Varying a minibinder against a UPF0102 protein

The starting design is a helical minibinder of 82 residues, and modelling cannot say with confidence how it sits on its target, the UPF0102 protein HMPREF9334_00345 from Bacillota. All structures and binding effects described here are computed rather than measured.

The target sequence is: MNNKHLGDRGESCAEEYLRRQGYRILMRNYRTKIGEIDLIADDHGTLVFIEVKTRSSVRYGVPAEAVNYKKRQKIIQTAYWYLYEQRRENTICRFDVLEVYAIGDSWNVHQIKGAFET

The starting binder sequence is: REFNLKEFEKKFGFDVDELVDDIKKEGLTIESLIKMDDNELKKVPGFLMGQLLKIYFFYKKFNPNASIKDFLKYFRKYMRER

Computed backbone of the complex, before any changes:
């Protein structure tokens, strides 16, 4: 399985996990000239912008690294564009990171809710 | 409490003069942006709209019913009086 298929599987896994948690997936791979967002979902009235990080090794042994400041700003600005475009400027929103651990055929998701603030 | 663009600049390290210069480099003015409809605004370069939207969303925290045009009119006034 090449890197393209591994990444697609990771995002699909994250999407399935969220659906099992009661989320409704609104958009996948939202791209603008400013940046991109992996998943956009509705969590019982809260709009959630999601960064998916797929990890293929258990040998890291370190906590998942936070999304760096520069990338956070790009995600936030892209989310603002989405809110403006969809005429949802007043909607309560949240930014999450979903860590997907792909070890062999085992796929596990760890959701970090509110991983960064605006 | 009222939105204060000067406080926004300090809080986020935002350079309003640089934003105005970038607007001019694209052949635009705050006045021309005020006159644009949504379709025209979609054609504004993304880096510029991203900056404008960042301020606008912060402006809306103090002015929940404000449109982007309301913000742009405030921005125009701020630049005139500065």
């Amino acid at each position: 399985m090449n890197n393209k298929h591994l990444g697609d599987r990771g995002e699909s896994c994250a999407e399935e996990y969220l659906r099992r948690q009661g989320y409704r997936i609104l958009m996948r791979n939202y791209r603008t000239k400013i940046g991109e967002i992996d998943l956009i979902a509705d969590d019982h009235g809260t709009l959630v912008f999601i960064e998916v990080k797929t990890r293929s090794s258990v040998r890291y042994g370190v906590p998942a690294e936070a999304v760096n400041y520069k990338k956070r700003q790009k995600i936030i600005q892209t989310a603002y564009w989405y809110l403006y475009e969809q005429r949802r400027e007043n909607t309560i929103c949240r930014f999450d990171v979903l860590e997907v651990y792909a070890i062999g055929d085992s796929w596990n998701v760890h959701q970090i809710k509110g991983a960064f603030e605006t | 409490r009222e939105f204060n663009l000067k406080e926004f600049e300090k809080k986020f390290g935002f350079d309003v003069d640089e934003l105005v210069d970038d607007i001019k480099k694209e052949g635009l003015t705050i006045e021309s942006l005020i006159k644009m409809d949504d379709n025209e605004l979609k054609k504004v370069p993304g880096f510029l709209m991203g900056q404008l939207l960042k301020i606008y969303f912060f402006y809306k925290k103090f002015n929940p019913n404000a449109s982007i045009k309301d913000f742009l009119k405030y921005f125009r006034k701020y630049m005139r009086e500065r």

Each candidate carries one mutation and is compared with the working design, the best binder so far. A mutation is carried forward only if it improves on that design.

The first candidate changes phenylalanine 57 to valine, in the binder's fifth helix. I'd call this a loser for predicted binding. Valine is smaller and less comfortable in a helix, but neither version has a reliable placement on the target, so contacts cannot explain the result.

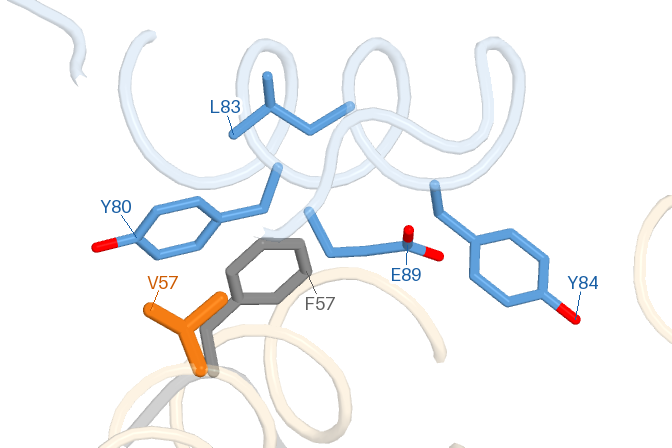
Phenylalanine 57 to valine, with the old side chain gray, the new one orange, and target Tyr80, Leu83, Tyr84 and Glu89 blue. Here and below, any dashes link polar atoms that lie close in one sampled model; the text follows the consensus of the predictions, so the two can differ.

Mutating binder phenylalanine 57 to tyrosine is predicted to reduce affinity. Tyrosine keeps the ring and adds a hydroxyl, so being aromatic is apparently not enough here. The placement remains uncertain.

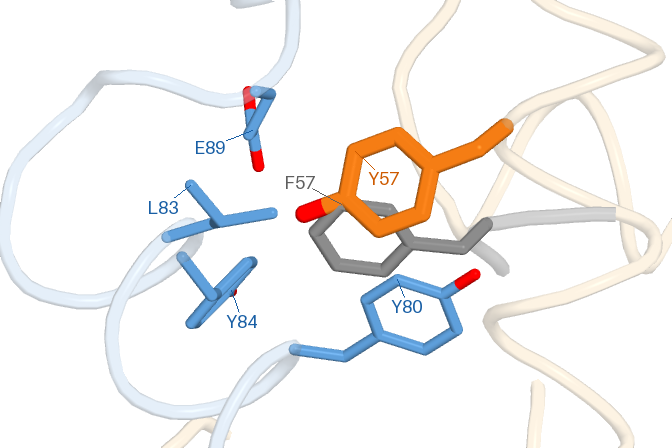
Phenylalanine 57 to tyrosine, with target Tyr80, Leu83, Tyr84 and Glu89.

Following a change of phenylalanine 57 to leucine, the binder is expected to bind more weakly. Leucine is hydrophobic and suits a helix, which hints that the size or shape of Phe57 matters, though there is no dependable complex to inspect.

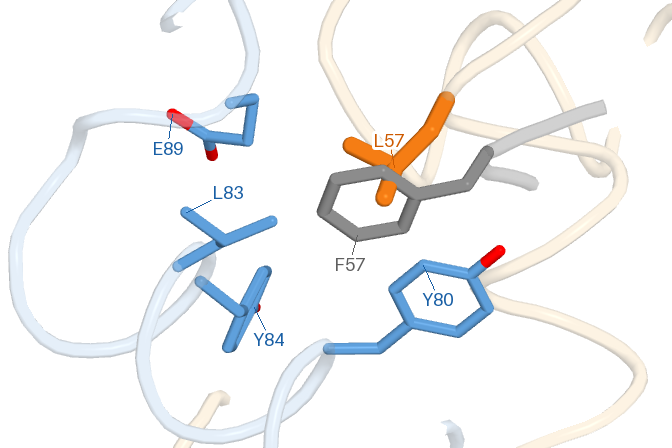
Phenylalanine 57 to leucine, with target Tyr80, Leu83, Tyr84 and Glu89.

After mutation of lysine 60 to asparagine, a turn along the same helix, the binder shows about the same predicted affinity. The shorter, uncharged side chain leaves the placement unresolved, and the starting sequence remains the working design.

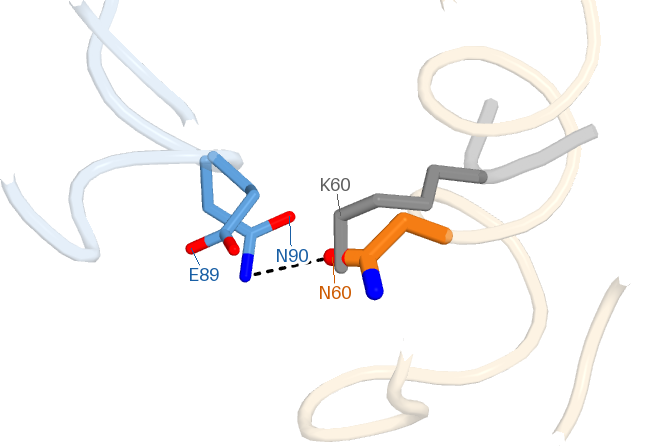
Lysine 60 to asparagine, with target Glu89 and Asn90.

Switch glycine 46 to glutamine, early in the fifth helix, and the design ends up a far stronger binder in the model. The complex now has a defined arrangement. Gln46 hydrogen-bonds to the backbone of target Lys33 and lies against Ile34 in the same loop and Trp81 on a target helix. Glycine has no side chain to span these two elements, and glutamine may also steady the binder's helix. The mutation joins the working design.

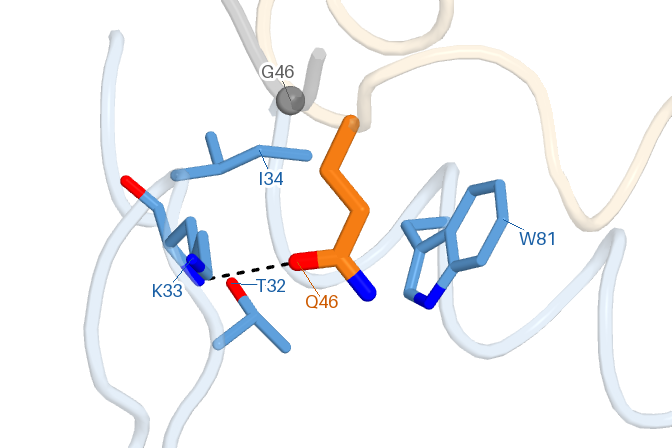
Glycine 46 to glutamine, with target Thr32, Lys33, Ile34 and Trp81.

In the binder's fourth helix, lysine 42 to phenylalanine is computed to be an affinity-reducing change. Lys42 rests against target Glu85 and hydrogen-bonds to its backbone, although it lies near the like charge of target Arg87. Phe42 trades all this for contact with target Tyr84. The lost hydrogen bond plausibly outweighs the relief from repulsion, and Lys42 stays.

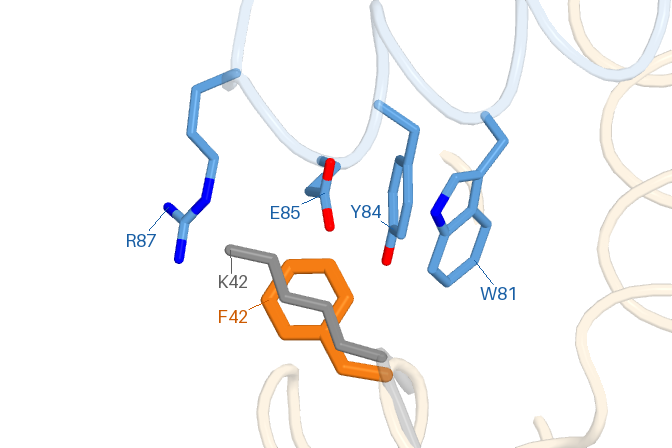
Lysine 42 to phenylalanine, with target Trp81, Tyr84, Glu85 and Arg87.

Next door on the binder, a candidate changes leucine 41 to tyrosine. I'd call it a heavy loser for predicted binding. Leu41 only grazes target Tyr84, yet with Tyr41 the binder can no longer be placed reliably. So slight a contact does not explain the loss; perhaps the larger ring disturbs the binder's own packing.

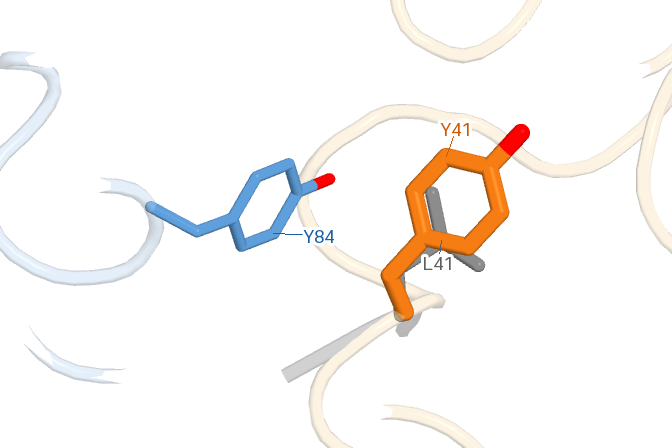
Leucine 41 to tyrosine, with target Tyr84.

Changing phenylalanine 47 to glutamate, in the binder's fifth helix, is predicted to boost affinity. Phe47 only brushes target Ile34, whereas Glu47 settles against target Lys33. An underused hydrophobic ring thus gives way to an acidic side chain beside a basic one. Their opposite charges may help, although no salt bridge appears in the model. Glu47 is carried forward with Gln46.

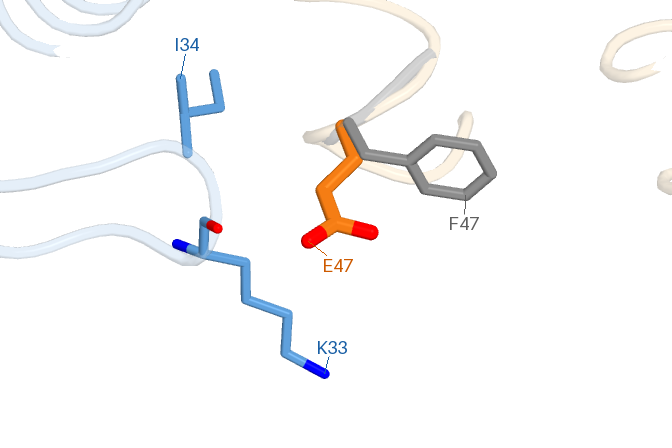
Phenylalanine 47 to glutamate, with target Lys33 and Ile34.

Following mutation of glutamine 46 to glutamate, the binder is expected to bind far more weakly. Glu46 retains a hydrogen bond to the backbone of target Lys33 and lies against Lys33 and Trp81, but it leaves Ile34, and binder Glu47 loses its own contact with Lys33. Since glutamate is shaped much like glutamine, charge is the likely cause, with adjacent acids perhaps repelling each other.

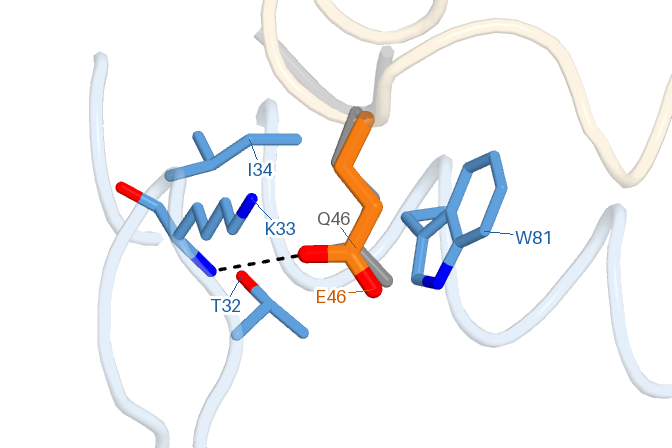
Glutamine 46 to glutamate, with target Thr32, Lys33, Ile34 and Trp81.

After a change of glutamine 46 to arginine, the binder shows a large loss in predicted affinity. Arg46 still meets target Trp81 and forms a salt bridge with Glu85, but lets go of Lys33 and Ile34. Binder Glu47 also loses its packing against target Lys33, as does binder Lys54 against target Gln77. The salt bridge seems a poor return for these losses.

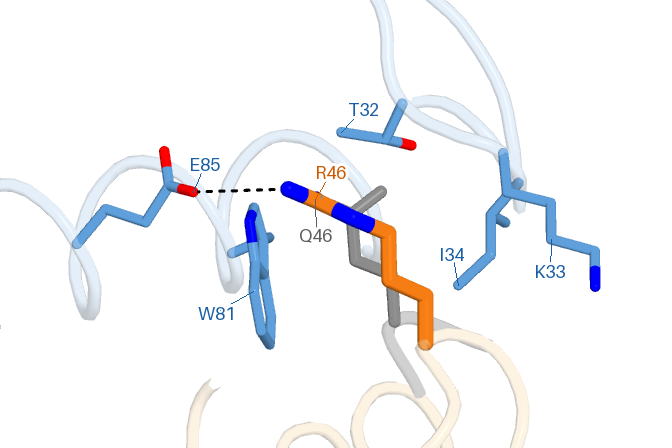
Glutamine 46 to arginine, with target Lys33, Ile34, Trp81 and Glu85.

Switch phenylalanine 57 to leucine, now with Gln46 and Glu47 present, and the design ends up a far weaker binder in the model. In the working design, Phe57 nestles against target Tyr80, Leu83 and Glu89. With Leu57, the arrangement of the complex becomes uncertain. The broad, flat ring probably covers this patch in a way leucine cannot.

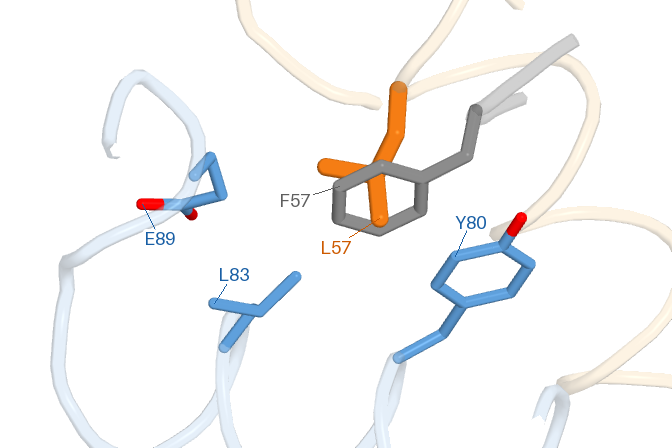
Phenylalanine 57 to leucine, with target Tyr80, Leu83 and Glu89.

In the binder's sixth helix, lysine 77 to aspartate is computed to be an affinity-neutral change. Neither residue makes lasting contact with the target, which may be why even a charge reversal matters so little. The working design keeps Lys77.

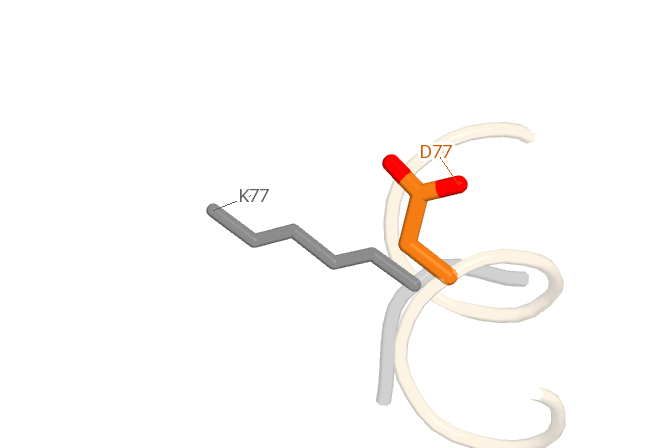
Lysine 77 to aspartate, with no target residue close enough to draw.

Another candidate changes binder glutamine 46 to tryptophan. I'd call it a loser for predicted binding, by a wide margin. Trp46 spreads over target Thr32, Lys33, Ile34 and Trp81 but lacks the backbone hydrogen bond. As with arginine, binder Glu47 and Lys54 lose their packing against target Lys33 and Gln77, respectively. The bulky ring may hold the rest of the helix away. Glutamate, arginine and tryptophan all unseat Glu47, suggesting that glutamine succeeds partly by accommodating its neighbour.

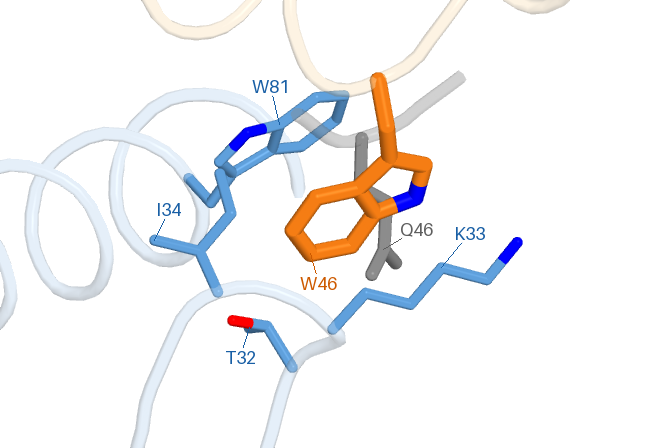
Glutamine 46 to tryptophan, with target Thr32, Lys33, Ile34 and Trp81.

Mutating binder lysine 60 to arginine is not expected to alter affinity appreciably. Both long, positive side chains lie along target Glu89 and hydrogen-bond to Asn90 in the same loop. Arginine appears to do the same job, so Lys60 stays.

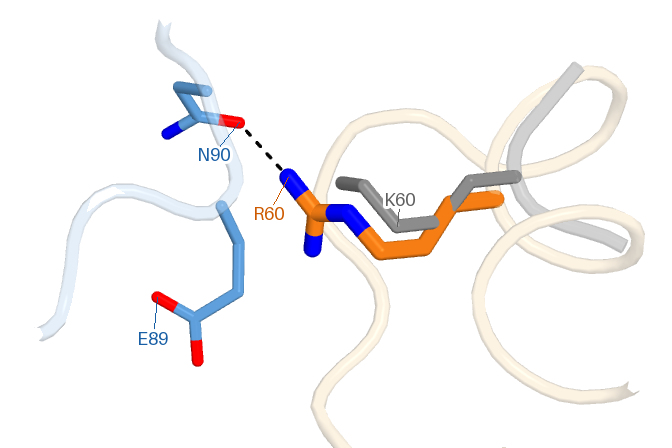
Lysine 60 to arginine, with target Glu89 and Asn90.

Following a change of lysine 54 to histidine, midway along the fifth helix, the binder is predicted to bind more strongly. Lys54 hydrogen-bonds to target Gln73 and rests on Gln77. His54 instead hydrogen-bonds to Gln77 and fits against Ile76, Gln77 and Tyr80. A compact ring with polar nitrogens plausibly suits this partly hydrophobic, partly polar stretch of the target helix.

Contacts shift elsewhere too. Binder Phe12 and Gly13 gain backbone hydrogen bonds to target Gln73 and Tyr69, respectively, and binder Lys42 reaches target Trp81, while binder Lys60 stops packing against target Glu89. Some of the benefit may come from this resettling. His54 enters the working design.

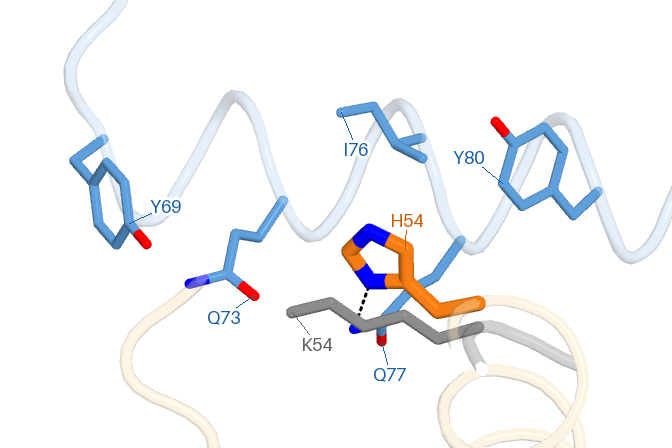
Lysine 54 to histidine, with target Tyr69, Gln73, Ile76, Gln77 and Tyr80.

After mutation of aspartate 38 to glycine, in the fourth helix, the binder's predicted affinity is on a par with the working design's. Asp38 forms a salt bridge with target Arg87, while Gly38 only skims target Tyr84. The bridge seems to add little, as is common for charge pairs exposed to water. With no gain, Asp38 remains.

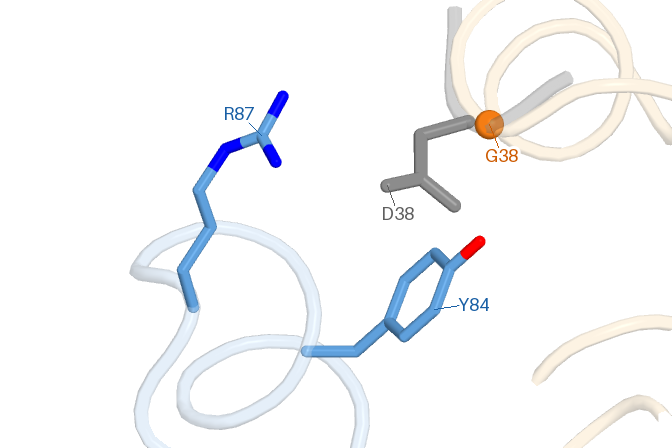
Aspartate 38 to glycine, with target Tyr84 and Arg87.

Switch phenylalanine 14 to leucine, in a binder loop, and the modelled binding ends up much as before. Phe14 lightly touches target Gln73 and Gln77. Leu14 keeps only the faint contact with Gln77, while binder Phe12 comes to rest on Gln73. These small shifts may cancel out, and the mutation is not kept.

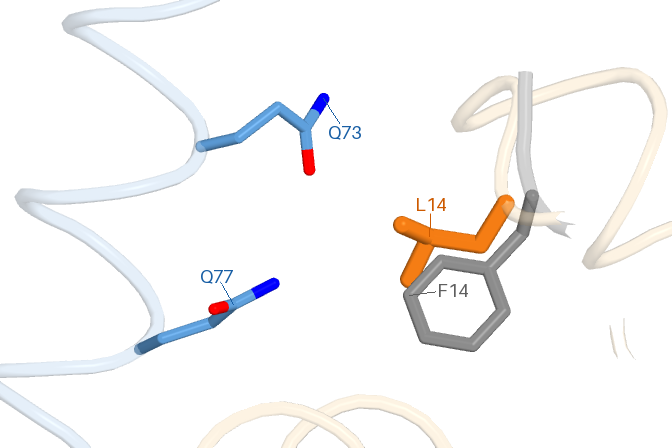
Phenylalanine 14 to leucine, with target Gln73 and Gln77.

For the binder in this complex, lysine 42 to glycine is computed to be an affinity-neutral change. Lys42 now lies against target Trp81 and Tyr84, still near Arg87, whereas Gly42 scarcely reaches Trp81. The loss of packing may be offset by the removal of repulsion. The working design is unchanged.

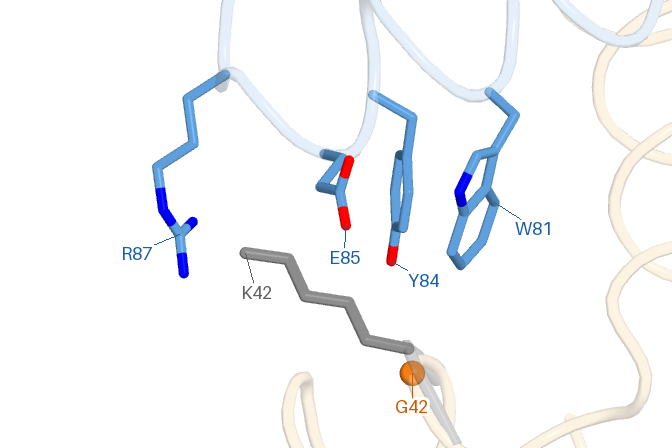
Lysine 42 to glycine, with target Trp81, Tyr84, Glu85 and Arg87.

Binder lysine 42 to phenylalanine comes up again, now with His54 present. I'd call it neutral for predicted binding, and it is not adopted. Phe42 lies against target Tyr84, Glu85 and Arg87, giving up Trp81 but removing the like charge. The earlier penalty may have gone because Lys42 no longer has a hydrogen bond to the Glu85 backbone to lose. A mutation's effect depends on the design it enters.

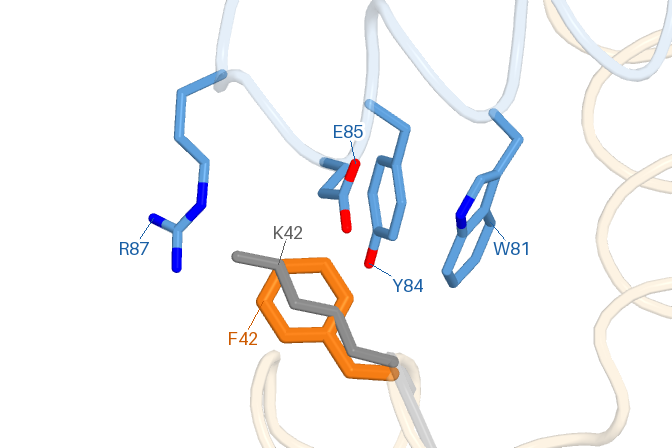
Lysine 42 to phenylalanine, with target Trp81, Tyr84, Glu85 and Arg87.

The best design overall combines glycine 46 to glutamine, phenylalanine 47 to glutamate and lysine 54 to histidine. It is predicted to bind far better than the start, and its interface is modelled with confidence.

Its sequence is: REFNLKEFEKKFGFDVDELVDDIKKEGLTIESLIKMDDNELKKVPQELMGQLLHIYFFYKKFNPNASIKDFLKYFRKYMRER

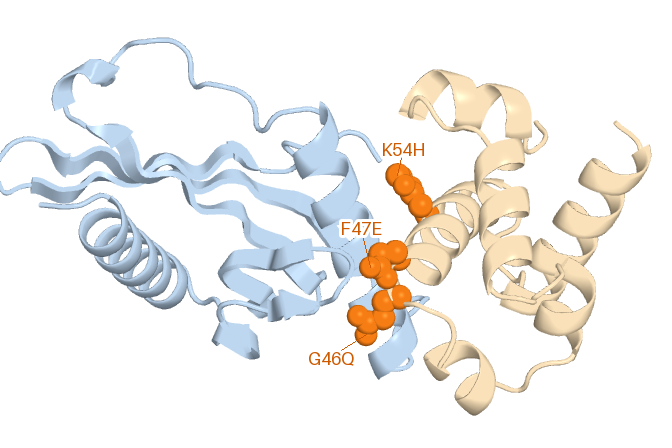
The whole final complex, with the target pale blue, the binder pale orange and the side chains that differ from the start as orange spheres.

The predictions favor a binder that lays its fifth helix against the target helix bearing Tyr80, Trp81 and Tyr84 and also reaches the nearby loops. At binder position 46 they favor glutamine, a neutral amide that bonds to the backbone of target Lys33 while touching Ile34 and Trp81. Position 47 does better with an acid than with a hydrophobic ring, position 54 with histidine's small polar ring than with lysine, and position 57 with phenylalanine than with any alternative tried.

Binder Met49 and Leu53 add hydrophobic cover over the target's aromatic residues. Binder Phe12 and Gly13 make backbone hydrogen bonds around target Tyr69 and Gln73, and binder Lys61 bonds to target Thr118, though none of these positions is tested by mutation. Binder Lys60 bonds to target Glu89 and Asn90, and positions 14, 38, 60 and 77 tolerate the changes tried, as does 42 once His54 is present.

The predictions argue against glycine, charge or bulk at binder position 46, tyrosine at 41, and valine, leucine or tyrosine at 57. They also caution against gaining a salt bridge or broader packing at one position at the expense of the contacts around it.